# Side-chain edits in a minibinder against a Nitrospira DUF3168 protein

The target is a DUF3168 domain-containing protein from Nitrospira, possibly just one domain of it.

Target sequence: MLTAEVLDAIGGLTAHVKAYAATLPSIVHLKAVPSGVKPSAEAMDSYEVIVTRTQRQSAGTPYKGLNESLVCSLEAFEQGNLIGTVQALLTIIDQLERMQRDTEIEVGRVDEKRLTEYRVALRKVLPGNQPELAEAGRAS

Starting binder, 68 residues: SNVTREDLLRLANEGIRFARSKGSEEAFLYFEDLKIWIEVVGVLEDDKENMARRLRYAIAYFEAKLAQ

Backbone model:
Amino acid sequence: MLTAEVLDAIGGLTAHVKAYAATLPSIVHLKAVPSGVKPSAEAMDSYEVIVTRTQRQSAGTPYKGLNESLVCSLEAFEQGNLIGTVQALLTIIDQLERMQRDTEIEVGRVDEKRLTEYRVALRKVLPGNQPELAEAGRAS
Amino acid sequence: SNVTREDLLRLANEGIRFARSKGSEEAFLYFEDLKIWIEVVGVLEDDKENMARRLRYAIAYFEAKLAQ
């Protein structure tokens, strides 16, 4: 498993979290939402495919150390637990940076930029920021 | 604008105190969740003004909701 493949997976998970968060009202519980506000079945399935593929590909590599956090992120995402999902993904990024420092993996300059971008994106997914920064629909 | 992390925590704590004074579990959990976000996830400098507006909006929202 290559570092770029792990970052593709994390990028896909980050995009799912962002897309889900964009559907939430500004007043919502961030740890568990009512069933009518949870991710769609399609979103949950797509998230799970990335997690399970990454788990299979990580076998016999240093990246197997990410599997617990990957599962935690999936469980949180399926519950609509935005805080838990973001925390688990940020933990994965921290683990990758630790693995790089410990020379367990090699992370090139392009991949370092991707990790920074994912951190920023994850910190920006809060519901309620979208209406003030985007041209929120006048019809709403 | 120069909204600080401590300004955000002050607003979140104001929401928590309001929720406790009204006995509102819904408001309490909302402001506690935002406080956890500020402390654990963090709020980027570019987003601090918007987070302050969110906290003020939420306080007003629950004030109106709980007055009914």
């Amino acid at each position: 498993m290559l570092t770029a493949e792990v970052l593709d997976a994390i990028g896909g998970l980050t995009a799912h979290v962002k897309a889900y968060a964009a559907t939430l009202p500004s007043i919502v519980h961030l740890k568990a939402v009512p069933s009518g506000v949870k991710p769609s079945a399609e979103a949950m399935d797509s998230y799970e495919v990335i997690v399970t593929r990454t788990q299979r590909q990580s076998a016999g590599t240093p990246y197997k150390g990410l599997n617990e956090s990957l599962v935690c992120s999936l469980e949180a995402f399926e519950q609509g637990n935005l805080i838990g999902t973001v925390q688990a993904l940020l933990t994965i990024i921290d683990q990758l940076e630790r693995m790089q420092r410990d020379t367990e993996i090699e992370v090139g300059r392009v991949d370092e930029k991707r990790l920074t971008e994912y951190r920023v994106a994850l910190r920006k997914v809060l519901p309620g920021n979208q209406p003030e920064l985007a041209e929120a629909g006048r019809a709403s | 604008s120069n909204v600080t992390r401590e300004d955000l925590l002050r607003l979140a704590n104001e929401g928590i105190r309001f929720a406790r004074s009204k006995g509102s579990e819904e408001a309490f959990l909302y402001f506690e969740d935002l406080k956890i976000w500020i402390e654990v996830v963090g709020v980027l400098e570019d987003d601090k003004e918007n987070m302050a507006r969110r906290l003020r909006y939420a306080i007003a929202y629950f004030e109106a909701k709980l007055a009914q």

The target's site combines a loop, Ser26 to Lys31, with helical surfaces around Ile83 and Arg123 and the stretch from Leu126 onward. None of these binders has been made or assayed; all structures and binding effects are computed. Each variant is built on and compared with the reference, the best design so far.

## The central helix and its neighbours

Is the p.Asp33Pro variant predicted to bind less or more avidly than the reference? Less avidly. Binder Asp33, in helix 2, hydrogen-bonds to the backbone of target Leu30 and rests against Leu30 and Ile83. Proline keeps only the Leu30 packing, and the binder shifts. The lost bond and proline's strain on a helix may both contribute.

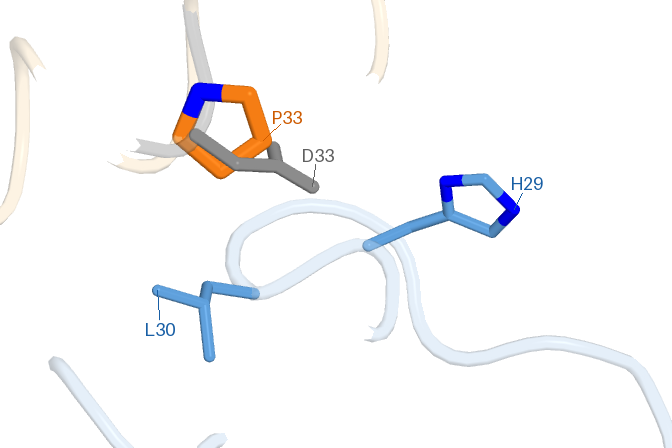
The p.Asp33Pro edit, with the old binder overlaid on the new pose, shows the old side chain in gray, the new in orange, and target His29 and Leu30 in blue. Here and below, any dashes link polar atoms that lie close in one sampled model; a bond that most other predictions lack is treated as absent in the text.

Is p.Trp37Ile harmful or helpful to the modelled complex? Very harmful. Binder Trp37 spans target Leu82, Ile83, Val86, Arg123 and Leu126, whereas the variant cannot be placed reliably. Isoleucine is also hydrophobic, but probably too small to bridge this patch.

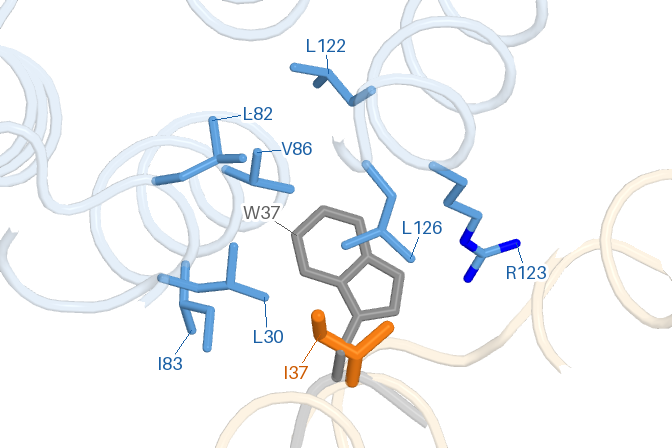
The p.Trp37Ile variant is overlaid on the reference pose near target Ile83, Val86 and Leu126.

Is p.Asp33Glu expected to keep, gain or lose binding? Likely to lose it. Glutamate hydrogen-bonds to the backbone of target Leu30 and Lys31 but gives up aspartate's contact with Ile83. Binder Trp37 also loses target Arg123, suggesting that the longer side chain disturbs the surrounding fit.

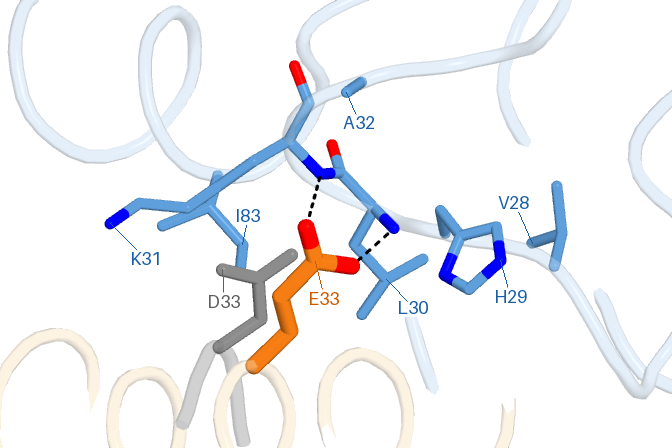
The p.Asp33Glu edit appears with target His29, Leu30, Lys31 and Ile83.

Is p.Tyr61Lys deleterious to predicted binding? Yes, severely. Binder Tyr61, in helix 3, lies against target Ile27, and with lysine no dependable arrangement emerges. A flexible, charged chain presumably covers isoleucine less well than a ring does.

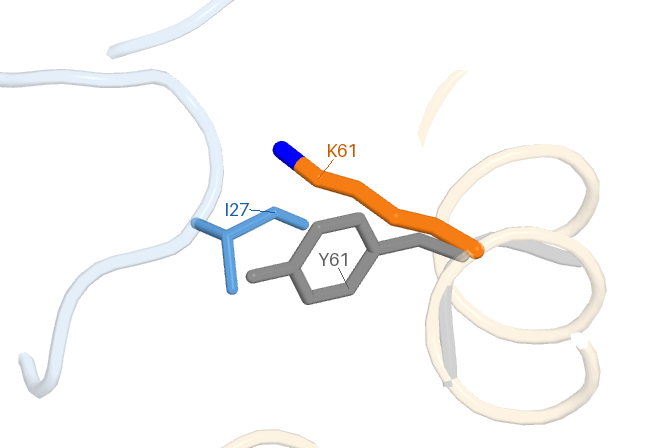
The p.Tyr61Lys variant is overlaid on the reference pose beside target Ile27.

Should we expect p.Leu44Trp to bind less or more avidly? Far less avidly. From a binder loop, Leu44 nestles against target Val120, Arg123 and Lys124. Tryptophan leaves the docking uncertain, perhaps because its rigid double ring is too bulky here.

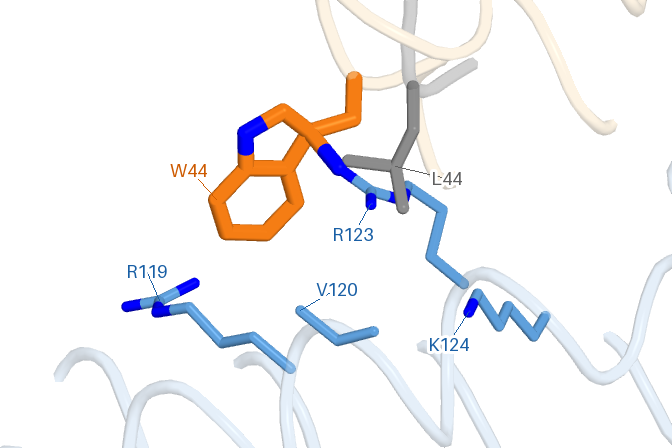
The p.Leu44Trp edit is shown with target Val120, Arg123 and Lys124.

## The target's Ile27 loop and the charged rim

Does p.Tyr30Asp harm or help the computed complex? It harms it greatly. Binder Tyr30 leans on target Ile27, while the aspartate variant finds no convincing position. A short, charged group is probably a poor partner for that nonpolar side chain.

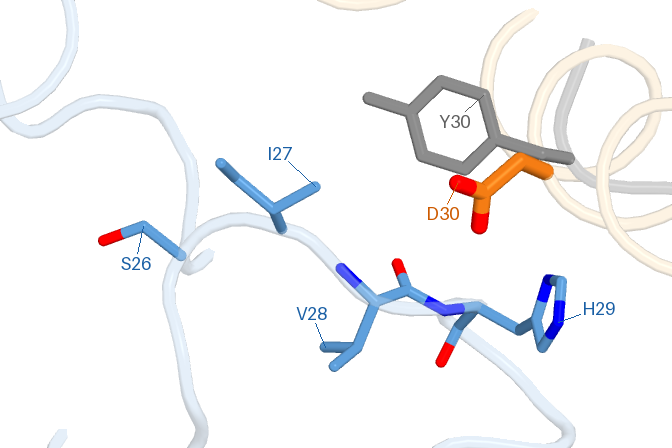
The p.Tyr30Asp edit is drawn beside target Ser26 to His29.

Is p.Leu29His expected to keep, gain or lose binding? Likely to gain a great deal, and this variant becomes the reference. Both side chains at binder position 29 touch the target's own His29, so the contacts do not explain the gain. A polar ring may simply suit a neighbouring histidine better.

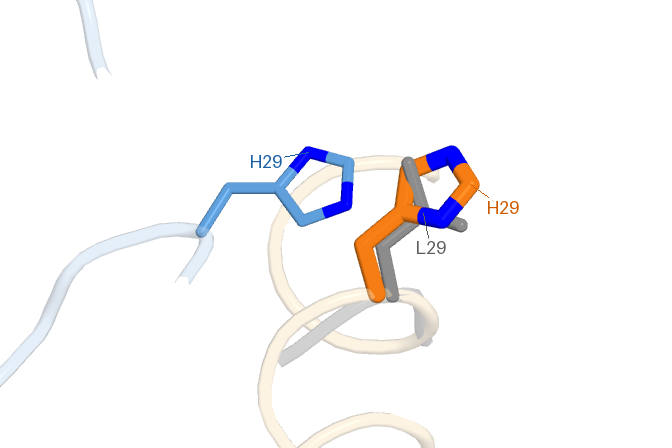
The binder's p.Leu29His edit appears beside the target's His29.

Is p.Asp46Pro deleterious to modelled binding? Yes, strongly. In the reference, binder Asp46 in helix 3 forms a salt bridge with target Lys124. Proline makes no lasting contact, and binder Met51 leaves target Leu126. Losing the charge pair is a likely cause, though proline may also alter the backbone.

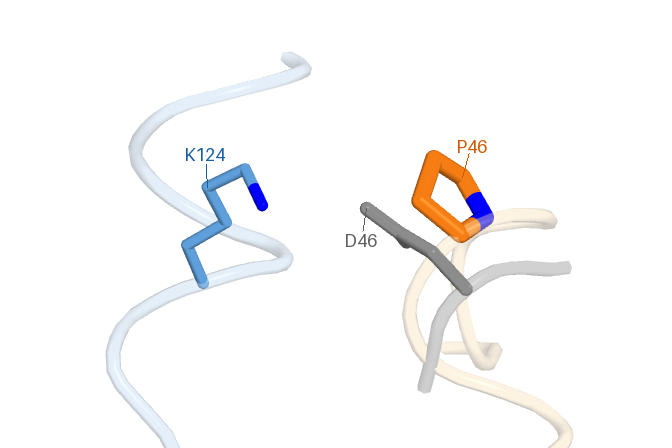
The p.Asp46Pro edit is shown with target Lys124.

Is p.Tyr30Phe predicted to bind less or more avidly? About equally, so tyrosine stays. Binder Tyr30 now hydrogen-bonds to the backbone of target Ser26 as well as touching Ile27. Phenylalanine retains only the Ile27 contact, which suggests that the ring matters more than the hydroxyl.

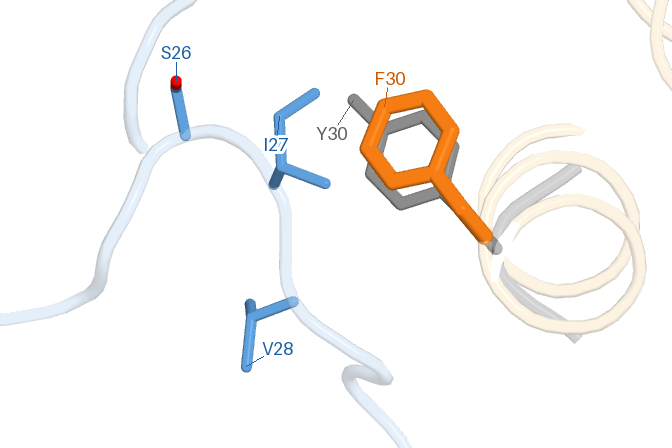
The p.Tyr30Phe edit appears with target Ser26, Ile27 and Val28.

Is p.Arg53Asn harmful or helpful to the predicted complex? Very harmful. Neither residue at this helix 3 position holds a steady target contact, although binder Asp33 loses its packing against target Lys31. The contacts leave so large an effect unexplained; longer-range attraction from arginine's charge is one possibility.

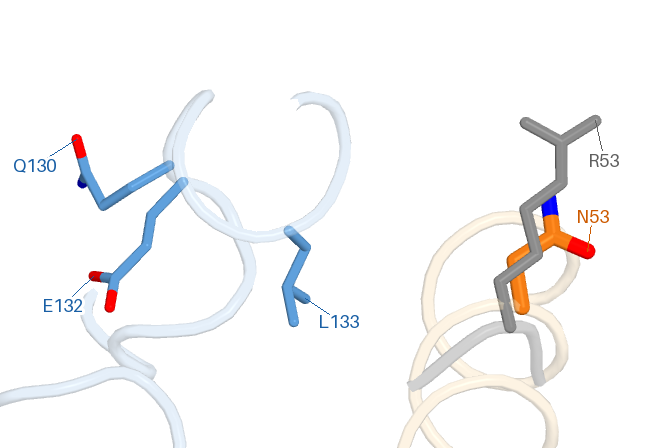
The p.Arg53Asn edit is drawn with target Gln130, Glu132 and Leu133.

## Around target Leu126 and Val86

Is p.Leu34Glu expected to keep, gain or lose binding? Likely to lose much of it. Binder Leu34 meets target Leu126, and glutamate leaves the complex without a trustworthy geometry. Burying a charge against leucine is probably costly.

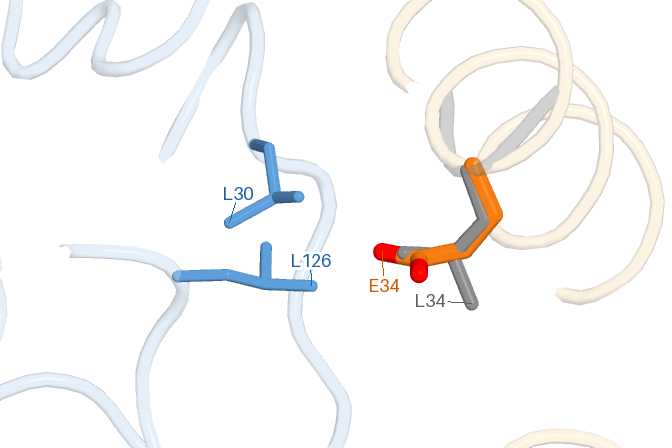
The p.Leu34Glu variant is overlaid on the reference pose near target Leu30 and Leu126.

Is p.Val41Ile deleterious to computed binding? No; it is advantageous, and joins p.Leu29His in the reference. Binder Val41 touches target Val86 and Arg123, with a backbone hydrogen bond to Arg123. Isoleucine preserves these and also reaches target Ile83 and Gln87, so its extra carbon appears to fill available space.

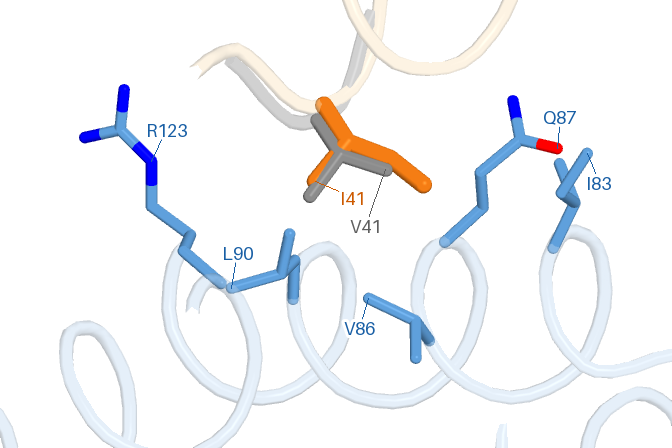
The p.Val41Ile edit is shown among target Ile83, Val86, Gln87 and Arg123.

Should we expect p.Arg54His to bind less or more avidly? Much less avidly. Binder Arg54 hydrogen-bonds to the backbone of target Ser26 and lies along Leu126. Histidine touches only target Gly128, apparently lacking the reach to link the two loops.

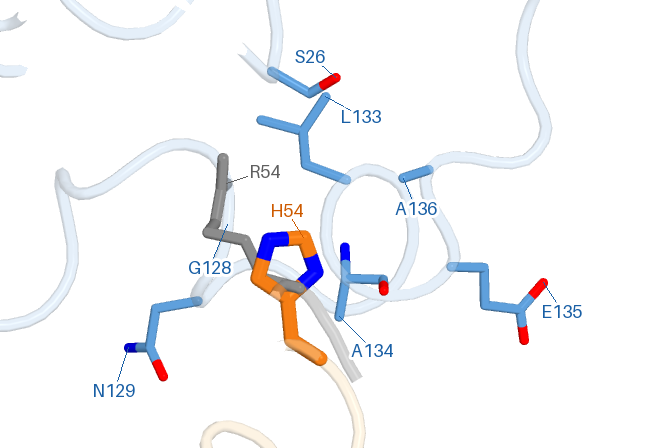
The p.Arg54His edit appears with target Ser26, Gly128 and Asn129.

## The flanking loops and the patch between them

Does p.Tyr30Met harm or help the modelled complex? It harms it. Methionine gives up tyrosine's contacts with target Ser26 and Ile27 and merely grazes Val28 and His29. Together with the aspartate and phenylalanine variants, this suggests that binder position 30 needs a ring, and that hydrophobicity alone is insufficient.

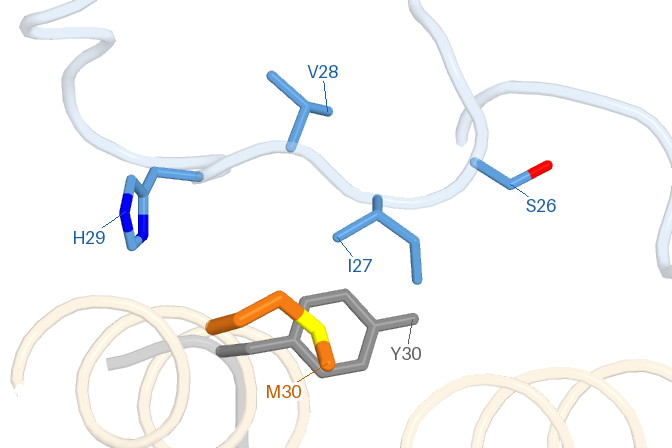
The p.Tyr30Met edit is drawn beside target Ser26 to His29.

Is p.Tyr57Asn expected to keep, gain or lose binding? Likely to keep it, and the reference is unchanged. Binder Tyr57 only brushes target Ile27, and asparagine only brushes target Ala134, so little seems to be at stake in this reference.

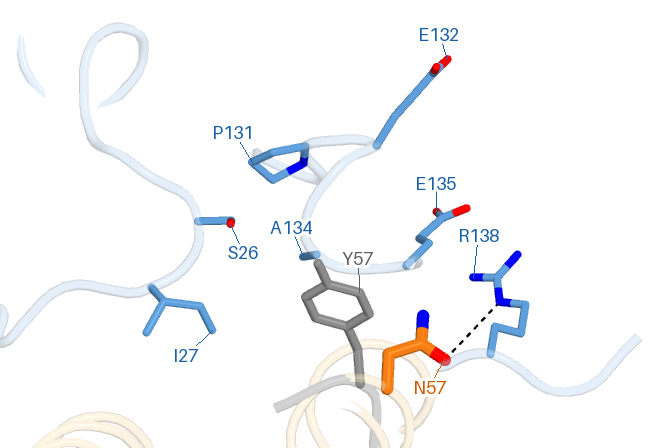
The p.Tyr57Asn edit is shown with target Ile27, Pro131 and Ala134.

Is p.Asn50Asp deleterious to predicted binding? No; it is advantageous and is carried forward. Both residues, in binder helix 3, scarcely reach target Gln130, and binder Trp37 loses target Leu82. These contacts do not account for the gain, which may be an electrostatic effect of the added negative charge.

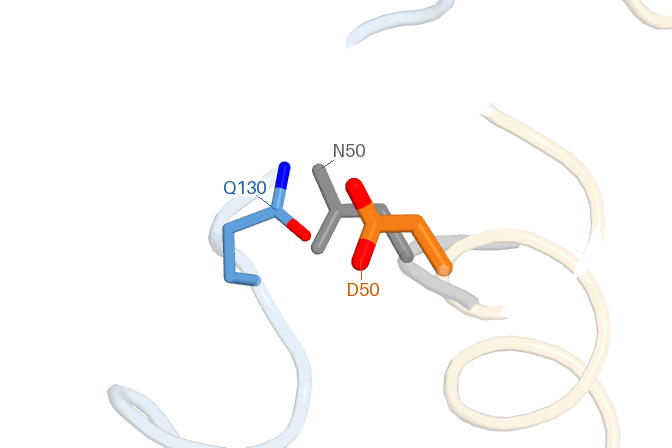
The p.Asn50Asp edit appears beside target Gln130.

Is p.Leu44Gly predicted to bind less or more avidly? Less avidly. Glycine loses leucine's hold on target Val120, Arg123 and Lys124, although binder Trp37 regains target Leu82. Since tryptophan also fares poorly at position 44, a medium-sized side chain seems to fit best.

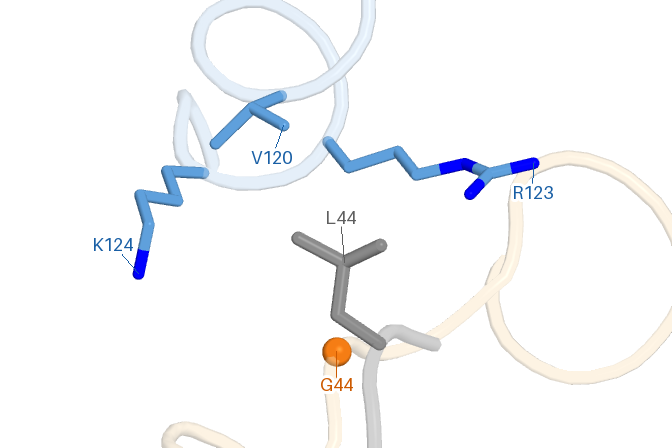
The p.Leu44Gly edit is drawn with target Val120, Arg123 and Lys124.

Made in the present reference, is p.Trp37Ile harmful or helpful to the computed complex? Very harmful again. Binder Trp37 now covers target Ile83, Val86, Arg123, Val125 and Leu126, and isoleucine yields no reliable placement. The accumulated edits apparently cannot compensate for losing that broad ring.

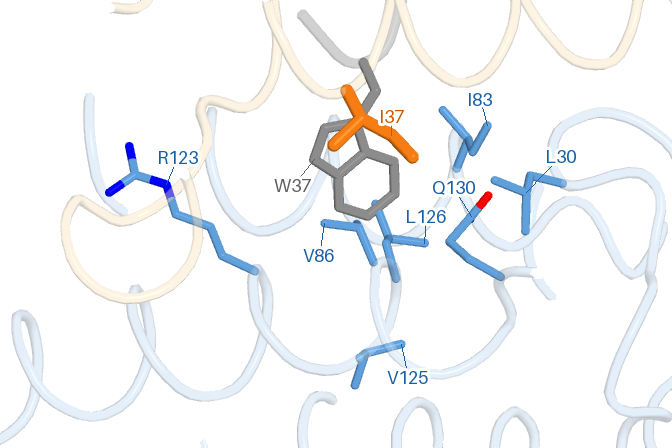
The p.Trp37Ile edit is shown among target Ile83, Val86, Arg123, Val125 and Leu126.

## The whole interface

The best design is p.Leu29His/p.Val41Ile/p.Asn50Asp, predicted to bind far better than the start, with a confidently modelled interface.

Its sequence: SNVTREDLLRLANEGIRFARSKGSEEAFHYFEDLKIWIEVIGVLEDDKEDMARRLRYAIAYFEAKLAQ

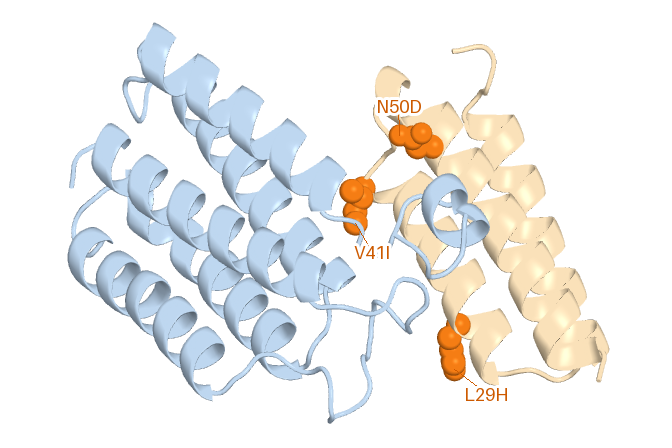
The final complex shows the target in pale blue and the binder in pale orange, with side chains that differ from the start as orange spheres.

The predictions favor a hydrophobic centre on the binder: a broad Trp37 across target Ile83, Val86 and Leu126, Leu34 against Leu126, isoleucine over valine at 41, and a medium-sized Leu44. Along the target's Ile27 loop, they favor binder His29, aromatic rings at 30 and 61, and a short Asp33 bonding to the target backbone.

Around this centre, they favor aspartate at binder positions 46 and 50 and arginine at 53 and 54. In the final model, binder Asp47 makes the salt bridge to target Lys124, Arg53 pairs with target Glu132, and Arg54 bonds to the backbone of target Pro127. Binder position 57 tolerates asparagine where it is tried.

The edits to avoid, by these predictions, put charges against target Ile27 or Leu126, place proline at binder 33 or 46, shrink Trp37 or either of those arginines, or make position 44 much larger or smaller.